# A nanobody against a Xenorhabdus bovienii AMP-binding protein

The target, an AMP-binding protein from Xenorhabdus bovienii or possibly one domain of it: QASPLSARDRVLQFTAVAFDTAVSEIFPTLAAGATLILRPTHLHIPDTEFNAFLQEQRITVLDVPTAFWHLWVQELAAGRCSFSRYLRTVTV

The starting nanobody: QVQLQESGGGLVQAGGSLRLSCAASGTIGIINYMGWYRQAPGKERELVAGIFKSGVTVYADSVKGRFTISRDNAKNTVYLQMNSLKPEDTAVYYCAVLVSSYRNRGDATWYWGQGTQVTVSS

The two are predicted to dock like this:
């Protein structure tokens, strides 16, 4: 089921600010009253540190580029990382 | 080792709905991920939706809000409910599962179904 944003969501801003991408991430988050978390620039690959950041910040939702997703799936499959317990939905 | 049986495809008019199913059988370890990819003629295979054992869901932006993925862990089956179908959803839909052994999670292997045709007419 599609999971609409709510005020309880913590959304990670993944993409550097380009106008069209900021509109798709920032405005829906603010409109729902959810919390927006900015991605530290050094967390650009889906390694253990990235997944720990998701847990520390209790991120529930994020949009990621296709290449990032493909790499993330491989890391999860290899057992090199695991999802944060707070994560509920990824959009690709 | 793992066999995938897809079902639920077919021909439907735009605005209609279909429900795809994919059941995994055989010598099954831990099914970490179950999902759907699709490939239209002349296009590359693309992610549609998936669901992890943890319950985390993944959706392509193009189907978010129209498609819903779910899984029945007791039956090792994944379902894709496709609503508000559009002609651009026409494709062969492939089930994909990621399975690891109980002994070594690092031995994860992808298994792919044969595909089921979904055709959406205007």
């Amino acid at each position: 089921q599609a999971s609409p944003l709510s005020a309880r969501d913590r959304v990670l801003q993944f993409t550097a600010v380009a106008f069209d991408t900021a509109v798709s991430e920032i405005f829906p988050t603010l409109a729902a009253g959810a919390t927006l978390i900015l991605r530290p620039t050094h967390l650009h690959i889906p390694d253990t540190e990235f997944n720990a950041f998701l847990q520390e910040q209790r991120i529930t939702v994020l949009d990621v580029p296709t290449a990032f997703w493909h790499l993330w799936v491989q890391e999860l499959a290899a057992g090199r990382c695991s999802f944060s317990r707070y994560l509920r939905t990824v959009t690709v | 080792q793992v066999q995938l049986q897809e079902s639920g495809g077919g021909l439907v008019q735009a605005g209609g709905s279909l429900r795809l199913s994919c059941a995994a059988s055989g010598t099954i370890g831990i099914i970490n991920y179950m999902g759907w990819y699709r490939q239209a003629p002349g296009k590359e295979r693309e992610l549609v939706a998936g669901i992890f054992k943890s319950g985390v869901t993944v959706y392509a932006d193009s189907v978010k809000g129209r498609f819903t993925i779910s899984r029945d862990n007791a039956k090792n089956t994944v379902y894709l409910q496709m609503n508000s179908l559009k002609p651009e959803d026409t494709a062969v839909y492939y089930c994909a599962v990621l399975v690891s052994s109980y002994r070594n999670r690092g031995d994860a292997t992808w298994y792919w179904g044969q595909g089921t045709q979904v055709t959406v007419s205007s």

The site combines a helical face, including target W69, V73, L76 and A77, a loop carrying F83, L87 and R88, and a strand from T89 to V92. The binder's CDR2 pairs with that strand, while its CDR3 rests on the helix. Numbering is sequential along each chain, not by an antibody scheme. All structures and binding effects are computed, not measured, and may be mistaken.

Each design edits the running best, initially the starting nanobody, and is compared with it.

## The CDR2 and CDR3 contacts

Is V56G+L98M a gain, a loss or a wash? A large predicted loss. Binder V56, in CDR2, lies against target F83, L87 and R88, and binder L98, in CDR3, touches target A77. The variant cannot be placed reliably. Glycine removes a hydrophobic side chain and loosens the backbone, a plausible cost, but methionine may share the blame.

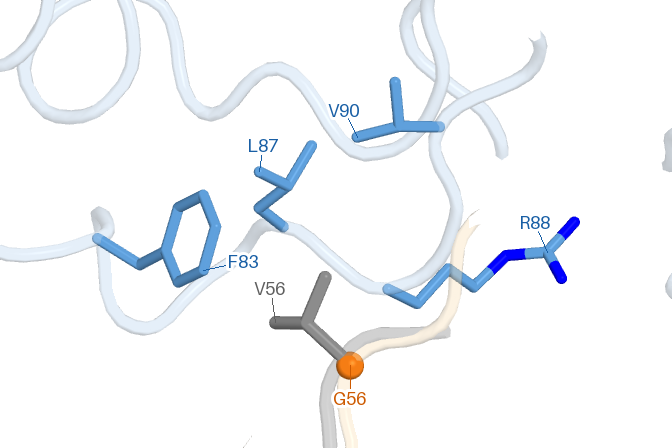
V56G laid onto the earlier pose, with the old side chain gray, the new one orange, and target F83, L87, R88 and V90 blue. The close-ups each come from a single predicted structure, whose polar contacts are dashed; the description keeps to bonds found in a majority of the models.

Would ordering V56I give me a better binder? No, a worse one is predicted, and its pose is uncertain. Isoleucine adds just one carbon to valine, so the space beside target F83 and L87 may be sensitive to shape.

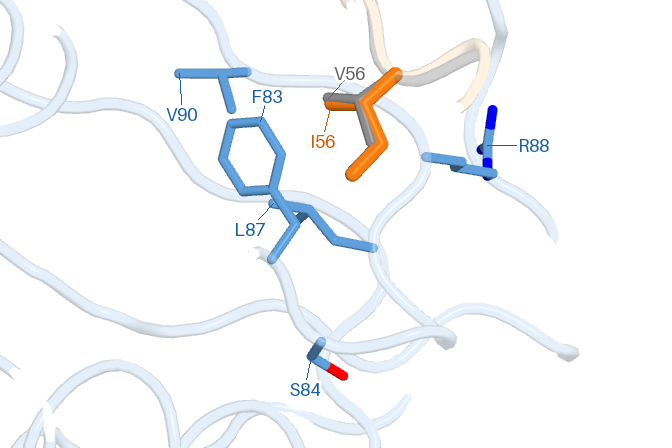
V56I laid onto the earlier pose, near target F83, L87 and R88.

Is it true that Y59L would impair recognition of the target? Not true; predicted recognition stays about steady. This CDR2 residue keeps its backbone hydrogen bonds to target V90 and V92, which need no tyrosine ring. Binder K64 loses target T91, while binder Y33 and F52 gain contact with target W69 and V73, respectively. The edit is not kept.

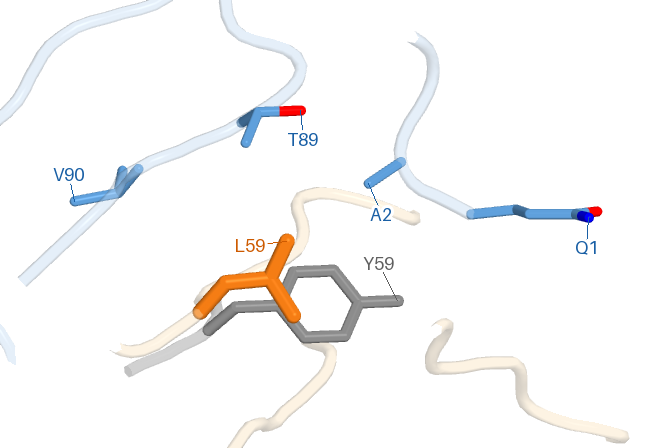
Y59L beside target A2, T89 and V90.

What happens to binding with W110Y? It is predicted to weaken. Binder W110, in CDR3, covers target V73, and the variant has no dependable pose. Tyrosine's smaller, more polar ring may shield that hydrophobic spot less well.

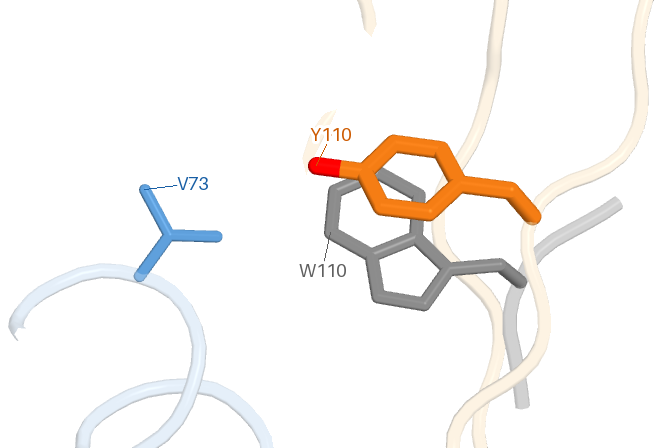
W110Y beside target V73.

Does S54H+V56F sacrifice binding strength? Yes, predicted strength falls. In CDR2, S54 only grazes target F83, while V56 sits against it. Two new rings could crowd this loop, but with the pose unresolved, neither edit can be singled out.

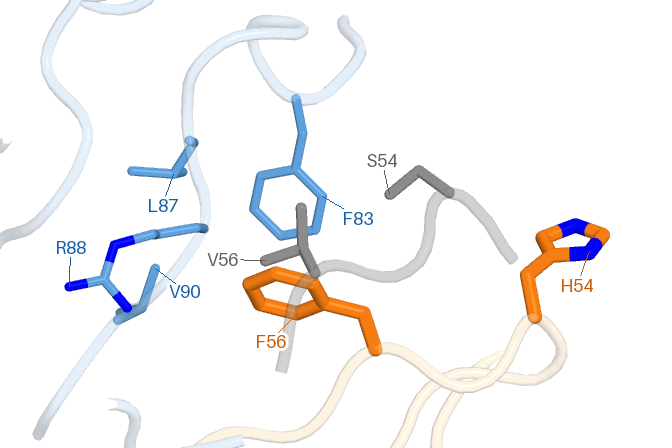
V56F and S54H near target F83, L87 and R88.

Does T57V+V58I reduce affinity? Yes, it sharply reduces predicted affinity, and no trustworthy pose emerges. Binder T57 pairs with the backbone of target R88 and V90, and its side chain hydrogen-bonds to target R88 and T89. Valine lacks the necessary hydroxyl, a likely cost, though enlarging binder V58 against target W69 could also matter.

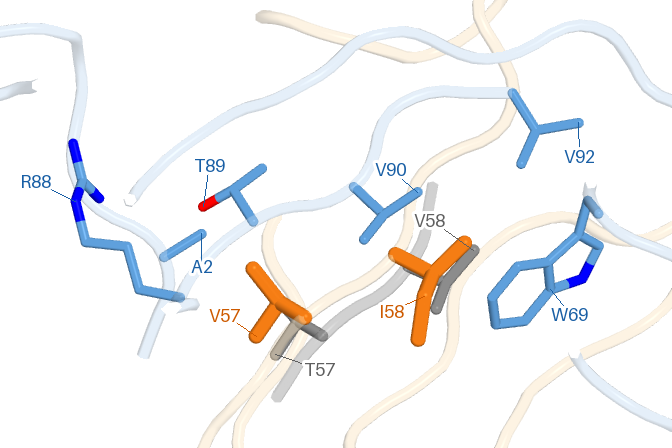
T57V and V58I near target W69, R88, T89 and V90.

Does V56T+R105F come out ahead, behind or level? Far behind in the prediction, with no settled pose. Threonine brings a hydroxyl up to hydrophobic target F83 and L87, which may be unfavorable. Binder R105, in CDR3, has no consistent target contact here, but replacing it could still alter the loop.

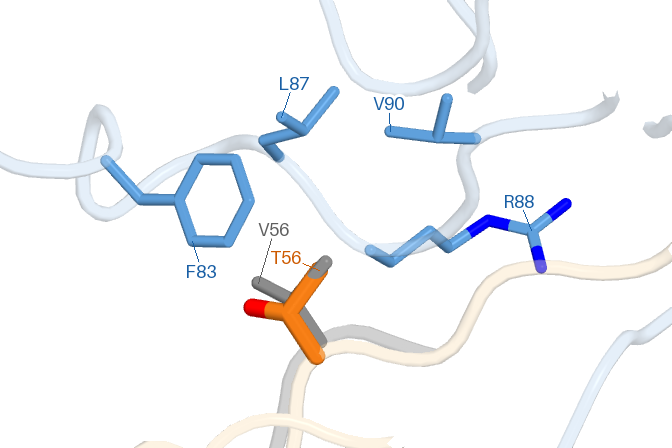
V56T beside target F83, L87 and V90.

## The patch around target W69, L76 and F83

Would F52V+V58Y make a better binder? No, a much worse one is expected. In CDR2, F52 contacts target W69, L76 and F83, and V58 also meets W69. The variant cannot be placed with confidence. Tyrosine may be too bulky at 58, or branched valine may fit poorly at 52; the pair leaves this open.

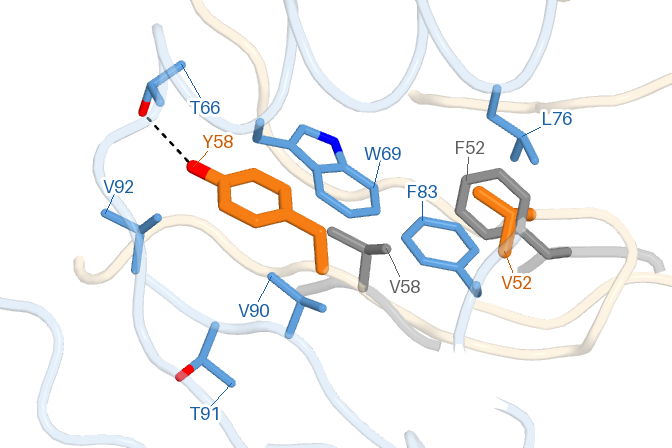
V58Y and F52V near target W69, L76, F83 and V90.

F52R would impair recognition: true? True, predicted recognition suffers badly, and the pose becomes uncertain. Arginine replaces the ring with a long, charged side chain, which is probably costly to bury among target W69, L76 and F83.

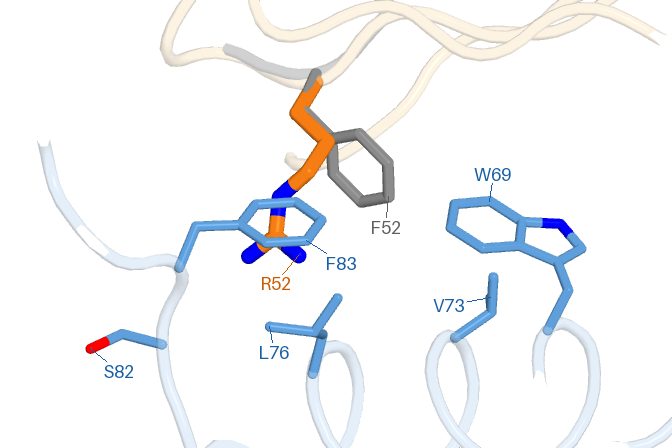
F52R laid onto the earlier pose, near target W69, L76 and F83.

What happens if we go with F52Y+L98K? Predicted binding gets much weaker, with no reliable pose. The edits add a hydroxyl near target L76 and F83 and a charge near target A77. Either could be unwelcome on these nonpolar surfaces.

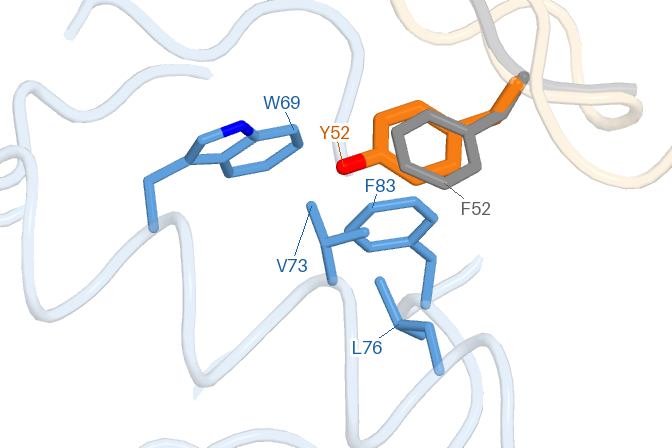
F52Y laid onto the earlier pose, near target W69, V73, L76 and F83.

## The paired strands

Does Y59Q give up binding strength? No, predicted strength improves. Glutamine keeps the backbone bonds to target V90 and V92, and it also touches and hydrogen-bonds to target T91, which binder K64 releases. A flexible polar side chain plausibly suits this threonine-bearing face of the strand. Y59Q becomes the running best.

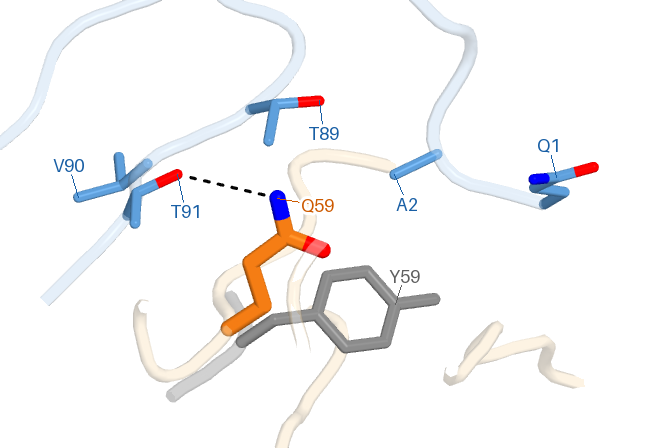
Y59Q beside target T89, V90 and T91.

Does V56W lower affinity? Yes, modelled affinity drops steeply. Tryptophan keeps target F83 and trades L87 for V90, while binder T57 loses its backbone bonds to target R88 and V90 and its bond to T89. The bulky ring seems to pry the strands apart, and new helix contacts from binder N32 and Y33 do not compensate.

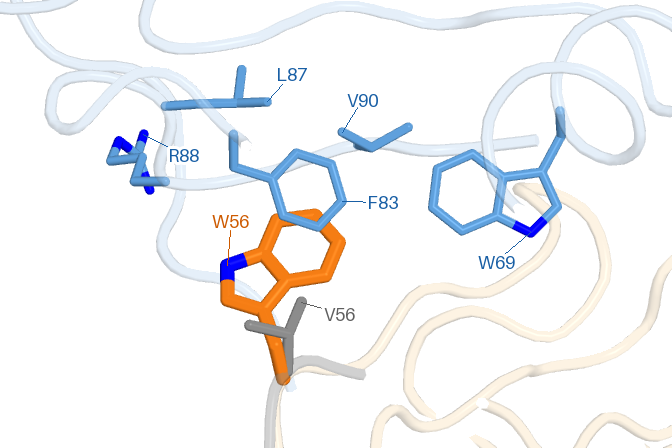
V56W, with the old binder laid onto the new pose, near target F83, L87 and V90.

Is T57S a gain, a loss or a wash? A large computed loss. Serine keeps the backbone bond to target V90 but loses the bonds to R88 and T89. Binder Q59 also loses its bond to target T91, though binder N32 and Y33 gain helix contacts. A hydroxyl alone appears insufficient: threonine's methyl branch may orient it and favor a strand conformation.

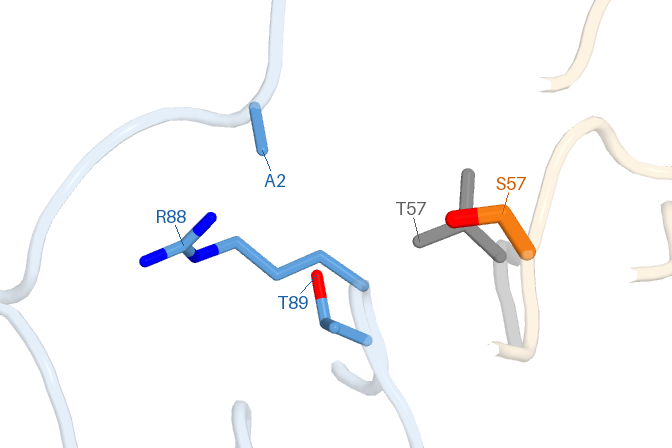
T57S beside target A2, R88 and T89.

## The helix end and the CDR2 strand

Would ordering G55Y+A108V give me a better binder? Yes, a better one is predicted. In CDR2, G55 hardly reaches target R88, whereas tyrosine settles against target F83. In CDR3, valine extends alanine's contact with target A77 to A78. Binder N32 and Y33 gain helix contacts, while binder T57 loses its bond to target T89 and binder Q59 lets go of target T91. Greater hydrophobic coverage may explain the gain, though neither edit is isolated. Both join the running best.

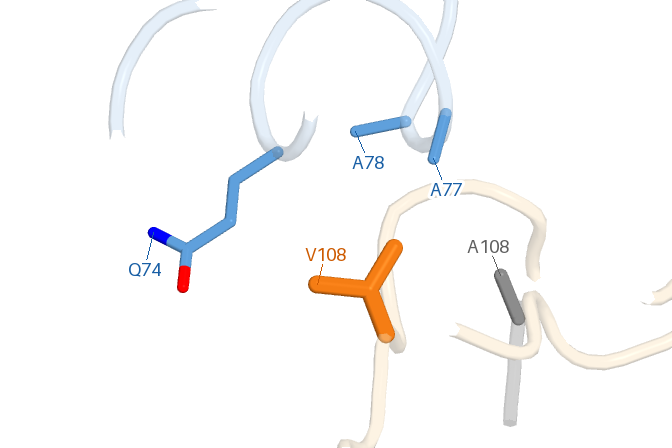
A108V beside target Q74, A77 and A78.

Is it true that restoring tyrosine with Q59Y would impair recognition? True, predicted recognition is greatly impaired. Tyrosine keeps the backbone pairing and the contact with target A2, and adds target T89. Elsewhere a few contacts appear, but binder Y33 loses its hydrogen bond to target W69, and binder Y37 loses target H70. The ring may shift the binder on the helix. Glutamine's bond to target T91 is already absent, so it cannot explain this difference.

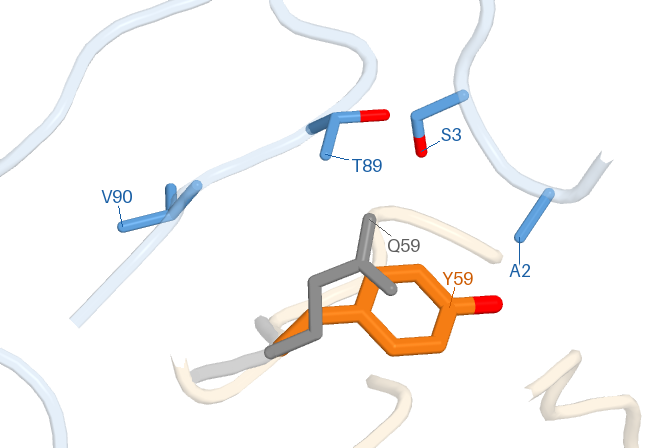
Q59Y beside target A2, T89 and V90.

What does V108L do to binding? Nothing really; the prediction is roughly unchanged. Leucine keeps target A77 and swaps A78 for Q74, suggesting that this spot accepts either aliphatic shape. Valine stays.

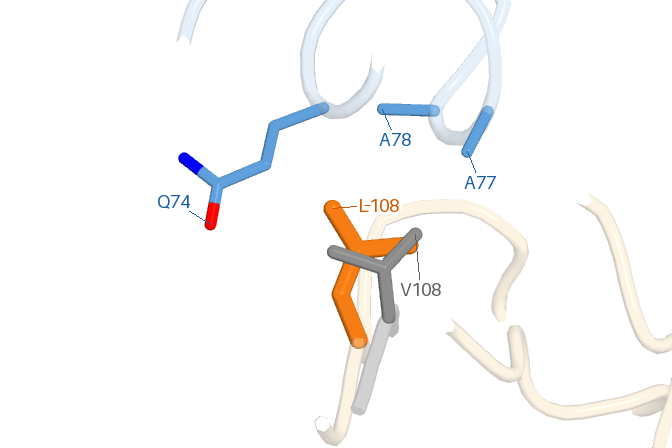
V108L beside target Q74, A77 and A78.

Does V56L sacrifice binding strength? No, predicted strength is about preserved. Leucine keeps target F83 and L87 and reaches W69, while binder V58 gains target T91. Branching farther from the backbone may let it fit where isoleucine fares poorly, although the surrounding design differs too. Valine stays here as well.

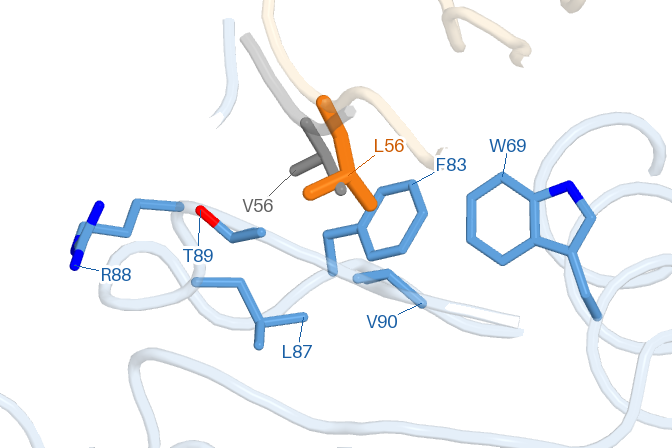
V56L beside target W69, F83 and L87.

## Binder position 52 and target F83

Does F52A reduce affinity? No, it raises predicted affinity. Phenylalanine here touches target V73, L76, A77 and F83, and alanine keeps only F83. However, binder T57 gains backbone and side-chain bonds to target T89, and binder S100 bonds to the backbone of target A77. Removing the ring may let both loops seat better, without introducing arginine's charge or valine's branch. F52A enters the running best.

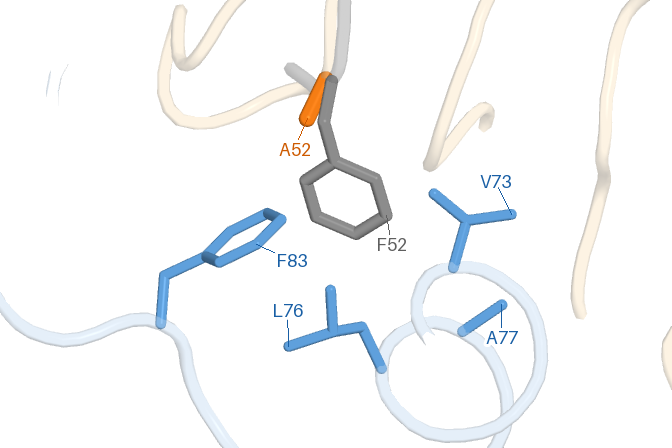
F52A beside target V73, L76, A77 and F83.

Is A52Y a gain, a loss or a wash? A predicted loss. Tyrosine keeps target F83, adds V73 and L76, and hydrogen-bonds to the backbone of L76 and A77. Yet binder T57 loses its backbone bond to target R88 and its bonds to T89. As with tryptophan at 56, bulk appears to come at the expense of strand pairing. Alanine stays.

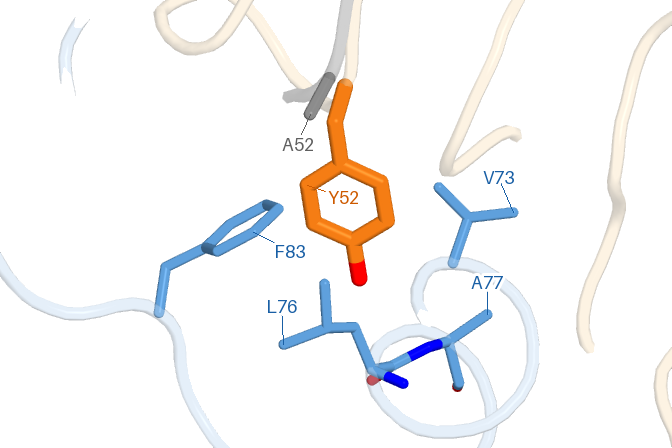
A52Y beside target V73, L76, A77 and F83.

## What the target wants

The best design overall carries F52A+G55Y+Y59Q+A108V: QVQLQESGGGLVQAGGSLRLSCAASGTIGIINYMGWYRQAPGKERELVAGIAKSYVTVQADSVKGRFTISRDNAKNTVYLQMNSLKPEDTAVYYCAVLVSSYRNRGDVTWYWGQGTQVTVSS

It is predicted to bind far better than the start, with moderate confidence in the modelled interface.

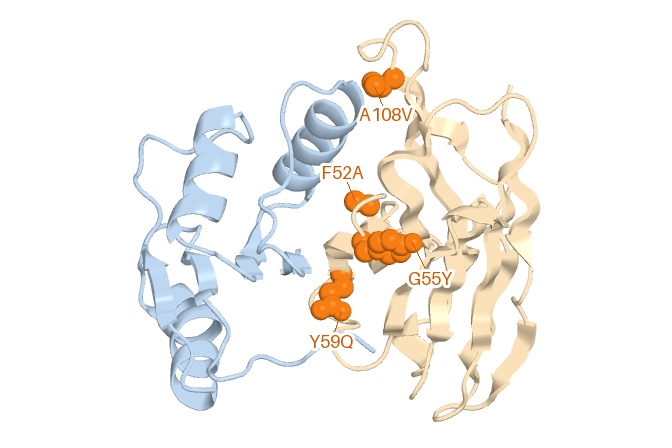
The final complex, with the target pale blue, the binder pale orange and the side chains changed from the start as orange spheres.

The predictions favor intact backbone pairing from binder 57, 59 and 61 to target R88 through V92. They prefer threonine at 57, and glutamine over tyrosine at 59. Near target F83 and L87, they favor valine or leucine at binder 56 and, in the final setting, alanine at 52. Binder Y55 arrives only together with V108 and shows no clear final contact, so its own value is uncertain.

On the helix, the predictions favor tryptophan at binder 110, covering target H70 and V73, and valine or leucine at 108, against target A77. Binder Y33, Y37, V58, L98, S100 and R105 also engage this face in the final model, though none is edited alone.

The predictions disfavor charge at binder 52, isoleucine at 56, and large rings at 52 or 56 that appear to unsettle the paired strands. Extra local contact does not seem to repay the loss of that pairing.